Shaping an antibody Fv against a Paenibacillus catechol 2,3-dioxygenase

This site on catechol 2,3-dioxygenase from Paenibacillus poses a problem of mixed chemistry. It combines glutamates on a helix, polar loops, and a stretch where an arginine lies among hydrophobic side chains. A binder has to cover the nonpolar surface while giving polar groups new partners for the water they lose.

Target sequence: MTQTLTGIDHVQLPVSNLEQSIEWYGKMFGCTLLDNYGECAMLKLENGPNLMLWQSNDYSSAHFDKDGETMPVIFFRSNEIDLLARRLEEEQVRIVSFDDGGFAKFLKFYDINDNFIGVLQLAEA

Starting heavy and light variable domains: VH: QITLKESGPTLVKPTQTLTLTCTFSGFSIDERFISISWIRQPPGKALEWLALIIRSGKERNNPSLKSRLTVTKDTSKNQVVLTMTNMDPVDTATYYCARTKNLAYFDYWGQGTLVTVSS VL: DIQMTQSPSSLSTSVGDRVTITCRASQGVYRALAWYQQKPGKAPKLLIYEASRLESGVASRFSGSGSGTDFTFTISSLQPEDVATYFCQQYYNFPYTFGQGTKLEIK

Co-folded model of the target and the binder:
């Protein structure tokens, strides 16, 4: 079977204010701006696919529902999840959970655009 | 069982300072993602959020009342204290403390205490 | 501040009827919206959060929908114990703000 998909090119999130969201993602996560196209912008992550933010006035947000539970569409990888959690608390971000499953820590929160974001950090050997 | 109860004076004269204490049980203010809010309801009117305090002791106040409000906590006593200066008859209301979950909504409320401001 | 406007301000209807209450935000609050029930002389009780999520222990006849600026609260079949004032609350931005309330009575 020929593999017709070879990777994830980028991930997209809706935002209600593009410039504000670029600044917030930079401040909270260290994402750097690659390009701003006016109605969307590409942000660089250290590894993996880039993140595209799309200006939208519909107040839609990234999430899905599973049996009455709100689920994140995206899980980011982190090597500094405890620092991130502390930073989110200090900035009074709506954090839903921060759990330690032994093999990984899991952090779930809403960004300033109500996107439901998951973050995980694998345990080190 | 989670409970909250407001205590303090029910009658205050204009210009005086109101001090209300919220005593709660069944949880600790040191729990992550939990905060205590103060909310008031003037007779026959809408609820108004006043302030919250999180486990670090950091508070957030309604900007319309910011200079008049102070919220403090005493974790060992399971208490949160609201201080509101320069009371006026328009501040007559039922005052509630409530548990704020994830800086969002109020899942447990005290029974409320009516504070009347009158000479 | 985000203004929350409810409609209607009061409603009188019969047991078994479908009740609909609306809440409009002056600016978008996504799904950061809760609904409360307050009976006379009592503290408010949380019914719905995240616009549509039913709080644990709340009867399934209560529901909510909407996002952005327009939200709806529904009681599918009114019961005698549902006589109360109902109000919405946004928690997207500080200060948190409440609707003025809808007084529900049985005729």
């Amino acid at each position: 079977m020929t593999q017709t998909l070879t990777g994830i090119d980028h991930v997209q999130l809706p935002v209600s204010n593009l410039e504000q969201s670029i600044e917030w993602y930079g401040k909270m996560f260290g994402c750097t701006l690659l390009d701003n196209y006016g109605e969307c912008a590409m942000l660089k992550l250290e590894n993996g696919p880039n993140l595209m933010l799309w200006q939208s006035n519909d107040y839609s947000s990234a999430h899905f529902d599973k049996d009455g539970e709100t689920m994140p569409v995206i899980f980011f990888r982190s090597n500094e999840i405890d620092l991130l959690a502390r930073r989110l608390e200090e900035e009074q971000v709506r954090i839903v959970s921060f759990d330690d499953g032994g093999f990984a820590k899991f952090l779930k929160f809403y960004d300033i655009n109500d996107n439901f974001i998951g973050v995980l950090q694998l345990a080190e050997a | 069982q989670i409970t909250l109860k407001e205590s303090g004076p029910t009658l205050v004269k204009p210009t005086q300072t109101l001090t209300l204490t919220c005593t709660f049980s069944g949880f600790s203010i040191d729990e992550r993602f939990i905060s205590i809010s103060w909310i008031r309801q003037p007779p026959g009117k809408a609820l108004e959020w006043l302030a919250l305090i999180i486990r670090s002791g950091k508070e957030r106040n309604n900007p319309s009342l910011k200079s008049r409000l102070t919220v403090t906590k005493d974790t060992s006593k399971n208490q949160v204290v609201l201080t509101m200066t320069n009371m006026d008859p328009v501040d007559t209301a039922t005052y509630y403390c409530a548990r704020t979950k994830n800086l969002a909504y109020f899942d447990y409320w005290g029974q409320g205490t009516l504070v009347t401001v009158s000479s | 501040d985000i203004q929350m406007t409810q409609s209607p301000s009061s409603l009188s209807t019969s047991v078994g009827d479908r009740v609909t209450i609306t809440c409009r935000a002056s600016q978008g609050v996504y799904r950061a919206l809760a609904w409360y029930q307050q009976k006379p002389g009592k503290a408010p009780k949380l019914l719905i959060y995240e616009a549509s999520r039913l709080e644990s222990g709340v009867a399934s006849r209560f529901s909510g929908s909407g996002s952005g600026t327009d939200f709806t609260f529904t009681i599918s079949s009114l019961q005698p114990e549902d006589v109360a004032t109902y109000f919405c609350q946004q928690y997207y931005n500080f200060p948190y703000t409440f609707g003025q309330g809808t007084k529900l009575e049985i005729k």

Every structure and every effect on binding here is computed rather than measured. Numbering runs sequentially along each chain and follows no antibody scheme. Each candidate adds swaps to the template, the best design so far, and is judged against it.

In the starting model, the heavy chain works mainly on the target stretch from Glu89 to Phe98. The light chain meets the polar loops, with light Tyr30 hydrogen-bonded to target Ser16 and resting against target Tyr59, Ser60, Asn113 and Asp114.

Candidate 1. Heavy p.Ile54Leu + light p.Phe94Tyr likely makes a far poorer binder than the template. Heavy Ile54, in CDR-H2, has no lasting target contact, and light Phe94, in CDR-L3, only grazes target Gln92. The candidate cannot be placed reliably, so contacts do not explain why such conservative swaps cost so much. The template stays.

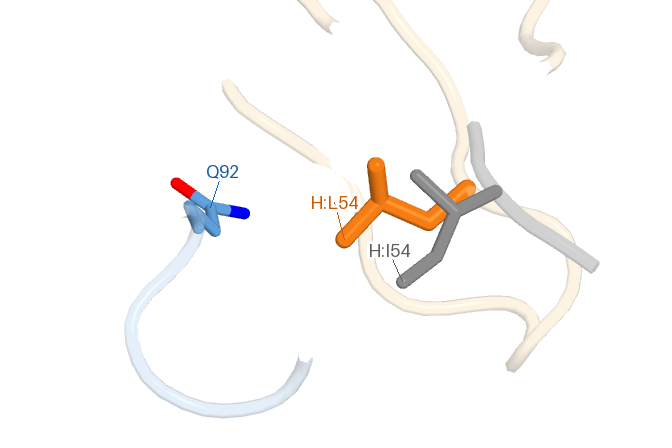
Heavy p.Ile54Leu is shown with target Gln92, the old side chain in gray, the new in orange and the target in blue. In every panel, a dashed line is a polar contact in that particular model; a bond that most other predictions lack is treated as absent in the text.

Candidate 2. With heavy p.Arg32Pro + heavy p.Ile54Leu + light p.Phe94Tyr, predicted binding weakens sharply. Heavy Arg32, in CDR-H1, forms a salt bridge with target Glu89 and lies against target Phe98. Proline cannot make that bridge, but the other two swaps already fare badly without it, and no dependable pose emerges to separate their effects. Nothing is kept.

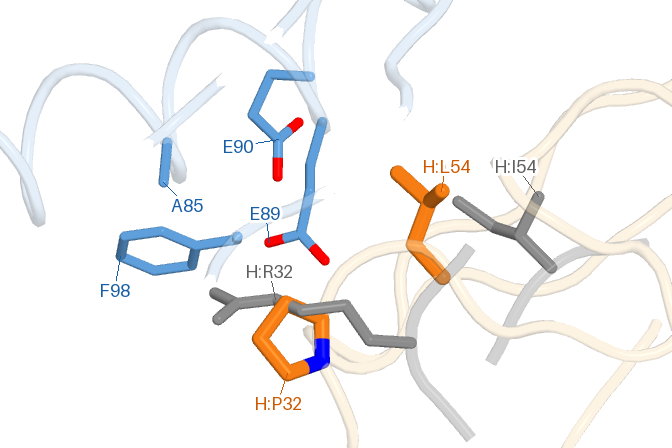
Heavy p.Arg32Pro + heavy p.Ile54Leu is shown with target Ala85, Glu89, Glu90 and Phe98.

Candidate 3. The light p.Tyr30Trp + light p.Phe94Leu variant is expected to bind far less tightly than the template. Tryptophan is bulkier than the CDR-L1 tyrosine and lacks its hydroxyl, so it may fit poorly beside target Ser16. The pose is uncertain, however, and light Leu94 could share the blame. Both swaps are dropped.

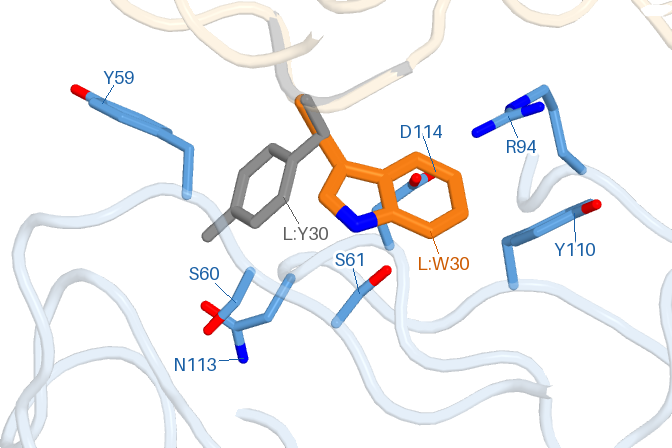
Light p.Tyr30Trp is laid onto the earlier pose, with target residues including Tyr59, Asn113 and Asp114.

Candidate 4. Under heavy p.Lys101Asn + light p.Phe94Tyr, computed affinity moves upward. Light Tyr94 settles against target Gln92, which phenylalanine only brushed, and its more polar ring may suit that amide. Heavy Ser56 also gains a hydrogen bond to target Glu90. Heavy position 101, in CDR-H3, makes no lasting contact before or after, but removing its charge could help indirectly, so neither swap earns sole credit. Both enter the template.

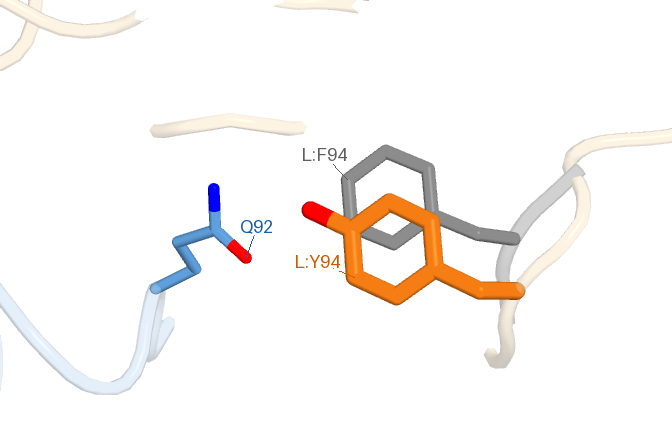
Light p.Phe94Tyr is shown with target Gln92.

Candidate 5. For binding, heavy p.Leu103Gln + light p.Arg53Thr + light p.Tyr94Leu is predicted to be roughly neutral. In CDR-H3, heavy Leu103 only skims target Arg94, whereas glutamine hydrogen-bonds to target Gln92 and the backbone of target Leu88 and Val93. In CDR-L2, however, light Thr53 gives up arginine's salt bridge to target Asp65 and hydrogen bonds to target Gly68 and Thr70. Light Leu94 scarcely reaches target Gln92. Gains and losses plausibly cancel, and the template stands.

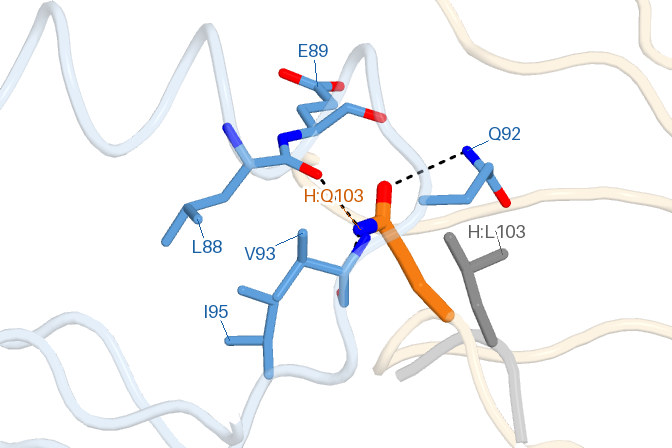
Heavy p.Leu103Gln is shown with target Leu88, Glu89, Gln92, Val93 and Ile95.

Candidate 6. Light p.Gly28Tyr + light p.Tyr30Thr gives what is predicted to be a much poorer binder, with no reliable pose. In the template, the backbone of light Gly28 hydrogen-bonds to target Tyr59, which also meets light Tyr30. Replacing glycine may restrict the shape of CDR-L1, while threonine is probably too short to stand in for the ring. Neither swap is kept.

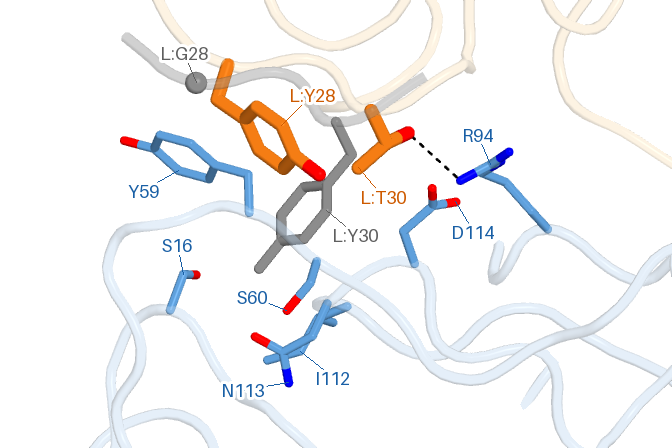
Light p.Gly28Tyr + light p.Tyr30Thr is shown with target residues including Ser16, Tyr59, Asn113 and Asp114.

Candidate 7. With heavy p.Arg32Leu + heavy p.Leu103His + light p.Tyr30Ile, modelled binding weakens greatly. The pose shifts: heavy Leu32 lies against target Arg86 and Glu89 without the old salt bridge, and heavy His103 also meets target Glu89. Light Ile30 touches target Tyr110 and Asp114 but loses target Ser16, Tyr59 and Asn113, while light Arg31 loses its salt bridge to target Asp114. New heavy-chain contacts apparently cannot repay a displaced CDR-L1, and the template stays.

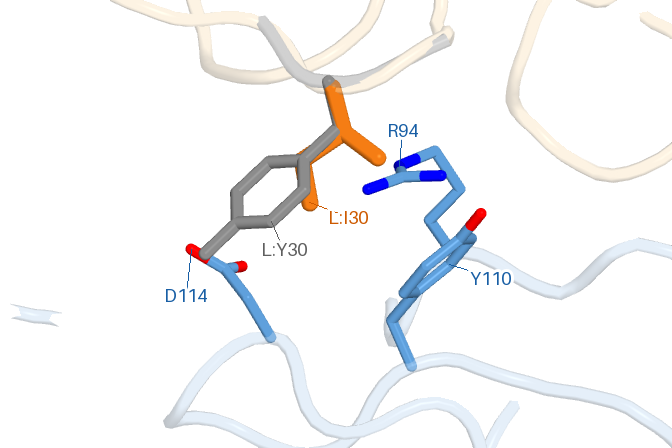
Light p.Tyr30Ile is shown with target Arg94, Tyr110 and Asp114, the old binder laid onto the new pose.

Candidate 8. The light p.Arg31Leu + light p.Ala32Ser variant is predicted to bind much less tightly. Light Arg31 rests on target His63 and pairs with target Asp114, while light Ala32 just reaches target Arg94. Leucine cannot answer the aspartate's charge, a plausible cause, though there is no trustworthy pose and the serine may contribute. Both are discarded.

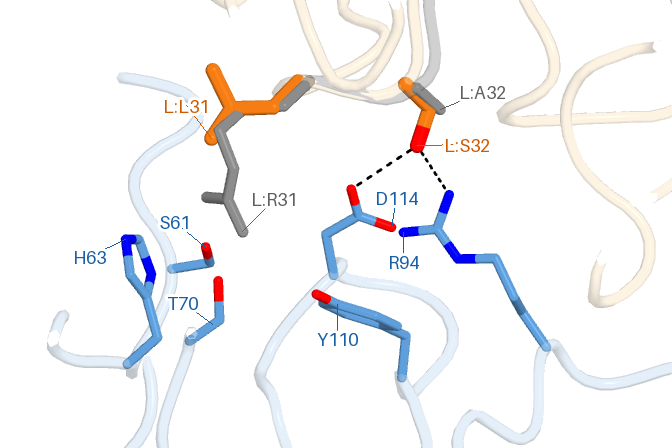
Light p.Arg31Leu + light p.Ala32Ser is shown with target residues including His63, Arg94 and Asp114.

Candidate 9. Under heavy p.Ala104Leu + light p.Ala32Pro, predicted affinity rises. Heavy Leu104 reaches from CDR-H3 to target Gln92 and Arg94, where alanine made no lasting contact, and light Pro32 presses on the same arginine. Arginine has a hydrocarbon stem that larger nonpolar neighbours can bury, which may explain the gain. Heavy Lys58 and Arg60 also form salt bridges with target Glu91, although light Arg53 lets go of target Asp65 and Gly68. Both swaps join the template.

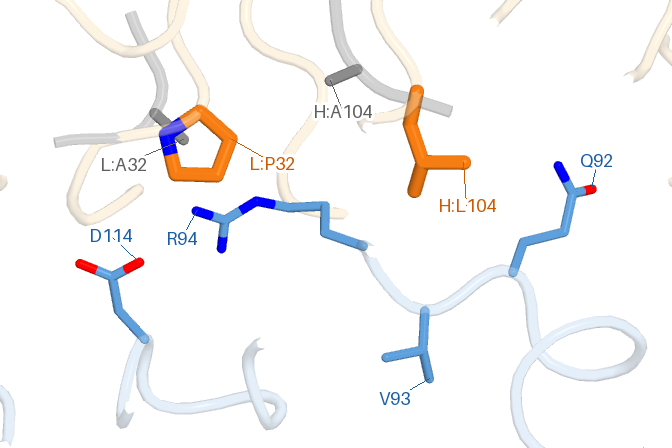
Heavy p.Ala104Leu + light p.Ala32Pro is shown with target Gln92, Val93, Arg94 and Asp114.

Candidate 10. For computed binding, light p.Val29Ile + light p.Arg53Lys is about neutral. Either side chain at light 29 only brushes target Tyr59. Light Lys53 keeps the charge but loses the hydrogen bond to target Thr70, suggesting that this bond contributes little here. The template is unchanged.

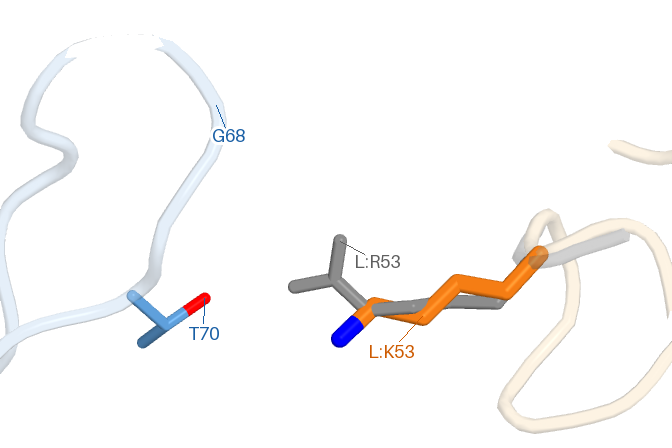
Light p.Arg53Lys is shown with target Gly68 and Thr70.

Candidate 11. Heavy p.Arg32Pro + heavy p.Ile54Leu + heavy p.Thr100Val is expected to make a better binder than the template. Heavy Pro32 trades contact with target Phe98 for a faint touch on target Glu89. Heavy Leu54 lies against target Glu90 and Gln92, as isoleucine did, and heavy position 100, in CDR-H3, remains without a lasting contact. Heavy Lys58 even loses its bonds to target Glu90 and Glu91, so contacts do not explain the gain. The first two swaps also appear in candidate 2, which suggests that their value depends on the surrounding sequence. All three are carried forward.

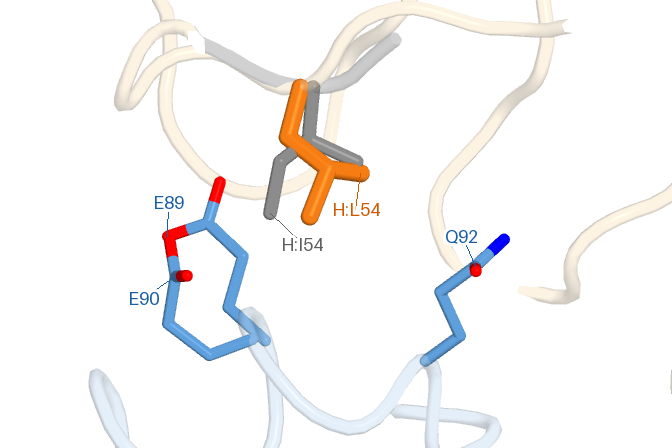
Heavy p.Ile54Leu is shown with target Glu89, Glu90 and Gln92.

Candidate 12. With light p.Tyr30Leu + light p.Pro32Thr, predicted binding weakens. Light Leu30 still meets target Asn113 and Asp114, but loses contact with target Tyr59 and the hydrogen bonds to target Ser16 and Asn113. Light Thr32 stays against target Arg94. Hydrogen bonds from light Gly28 to target Tyr59 and from light Tyr92 to target Ile112 also vanish, suggesting that the loosening spreads. The template stays.

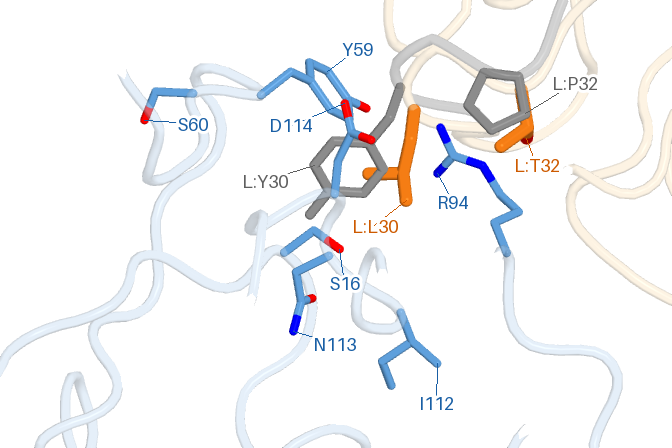
Light p.Tyr30Leu + light p.Pro32Thr is shown with target residues including Ser16, Tyr59, Arg94 and Asn113.

Candidate 13. The heavy p.Leu104Gly + light p.Tyr30Phe variant is modelled as binding far less tightly. Heavy Gly104 gives up leucine's hold on target Gln92, Val93 and Arg94. Light Phe30 preserves the ring's packing but, lacking the hydroxyl, cannot hydrogen-bond to target Ser16 or Asn113. Either loss could dominate, and neither swap is kept.

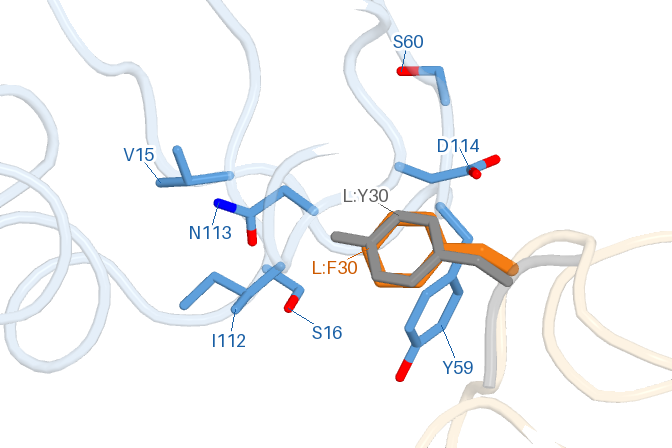
Light p.Tyr30Phe is shown with target residues including Ser16, Tyr59, Asn113 and Asp114.

Candidate 14. Under light p.Tyr30Met + light p.Arg31His, expected affinity moves downward. Light Met30 covers target Tyr59, Asn113 and Asp114 without tyrosine's hydrogen bonds. Light His31 offers target Asp114 a hydrogen bond in place of a salt bridge, and light Gly28 loses its bond to target Tyr59. Covering this patch seems insufficient when its polar groups are less well matched. The template stands.

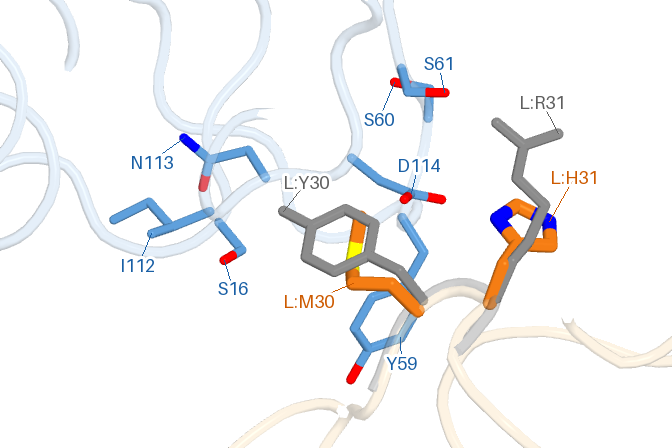
Light p.Tyr30Met + light p.Arg31His is shown with target residues including Ser16, Tyr59, Asn113 and Asp114.

The best design overall is candidate 11, which has a confidently modelled interface and is predicted to bind far better than the start. It carries heavy p.Arg32Pro + p.Ile54Leu + p.Thr100Val + p.Lys101Asn + p.Ala104Leu and light p.Ala32Pro + p.Phe94Tyr.

Final sequences: VH: QITLKESGPTLVKPTQTLTLTCTFSGFSIDEPFISISWIRQPPGKALEWLALILRSGKERNNPSLKSRLTVTKDTSKNQVVLTMTNMDPVDTATYYCARVNNLLYFDYWGQGTLVTVSS VL: DIQMTQSPSSLSTSVGDRVTITCRASQGVYRPLAWYQQKPGKAPKLLIYEASRLESGVASRFSGSGSGTDFTFTISSLQPEDVATYFCQQYYNYPYTFGQGTKLEIK

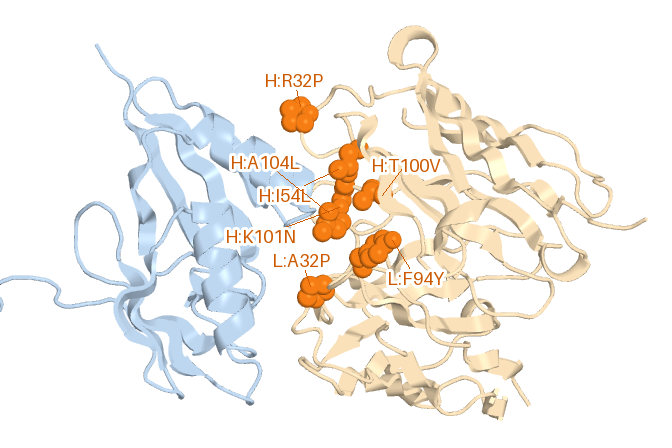
The whole final complex shows the target in pale blue and the binder in pale orange, with side chains that differ from the start as orange spheres.

At the target's polar loops, the predictions favor tyrosine at light 30, supplying both a ring against target Tyr59 and a hydroxyl for target Ser16 and Asn113. Every candidate replacing it fares worse, although each also carries another swap. They also favor keeping glycine at light 28 and arginine at light 31, opposite target Asp114.

Around target Gln92 to Arg94, they favor nonpolar bulk, with leucine at heavy 104 and proline at light 32, while light Glu50 answers the arginine's charge. Heavy Phe33 on target Ile95 and Phe98, heavy Arg55 and Ser56 at the helix glutamates, and heavy Asn102 along the target backbone also support the modelled interface, though none was varied. Light 29 and 53 appear tolerant of conservative swaps. The changes to avoid, by these predictions, are those that strip CDR-L1 of its hydrogen bonds or charge, or shrink the side chains covering target Arg94.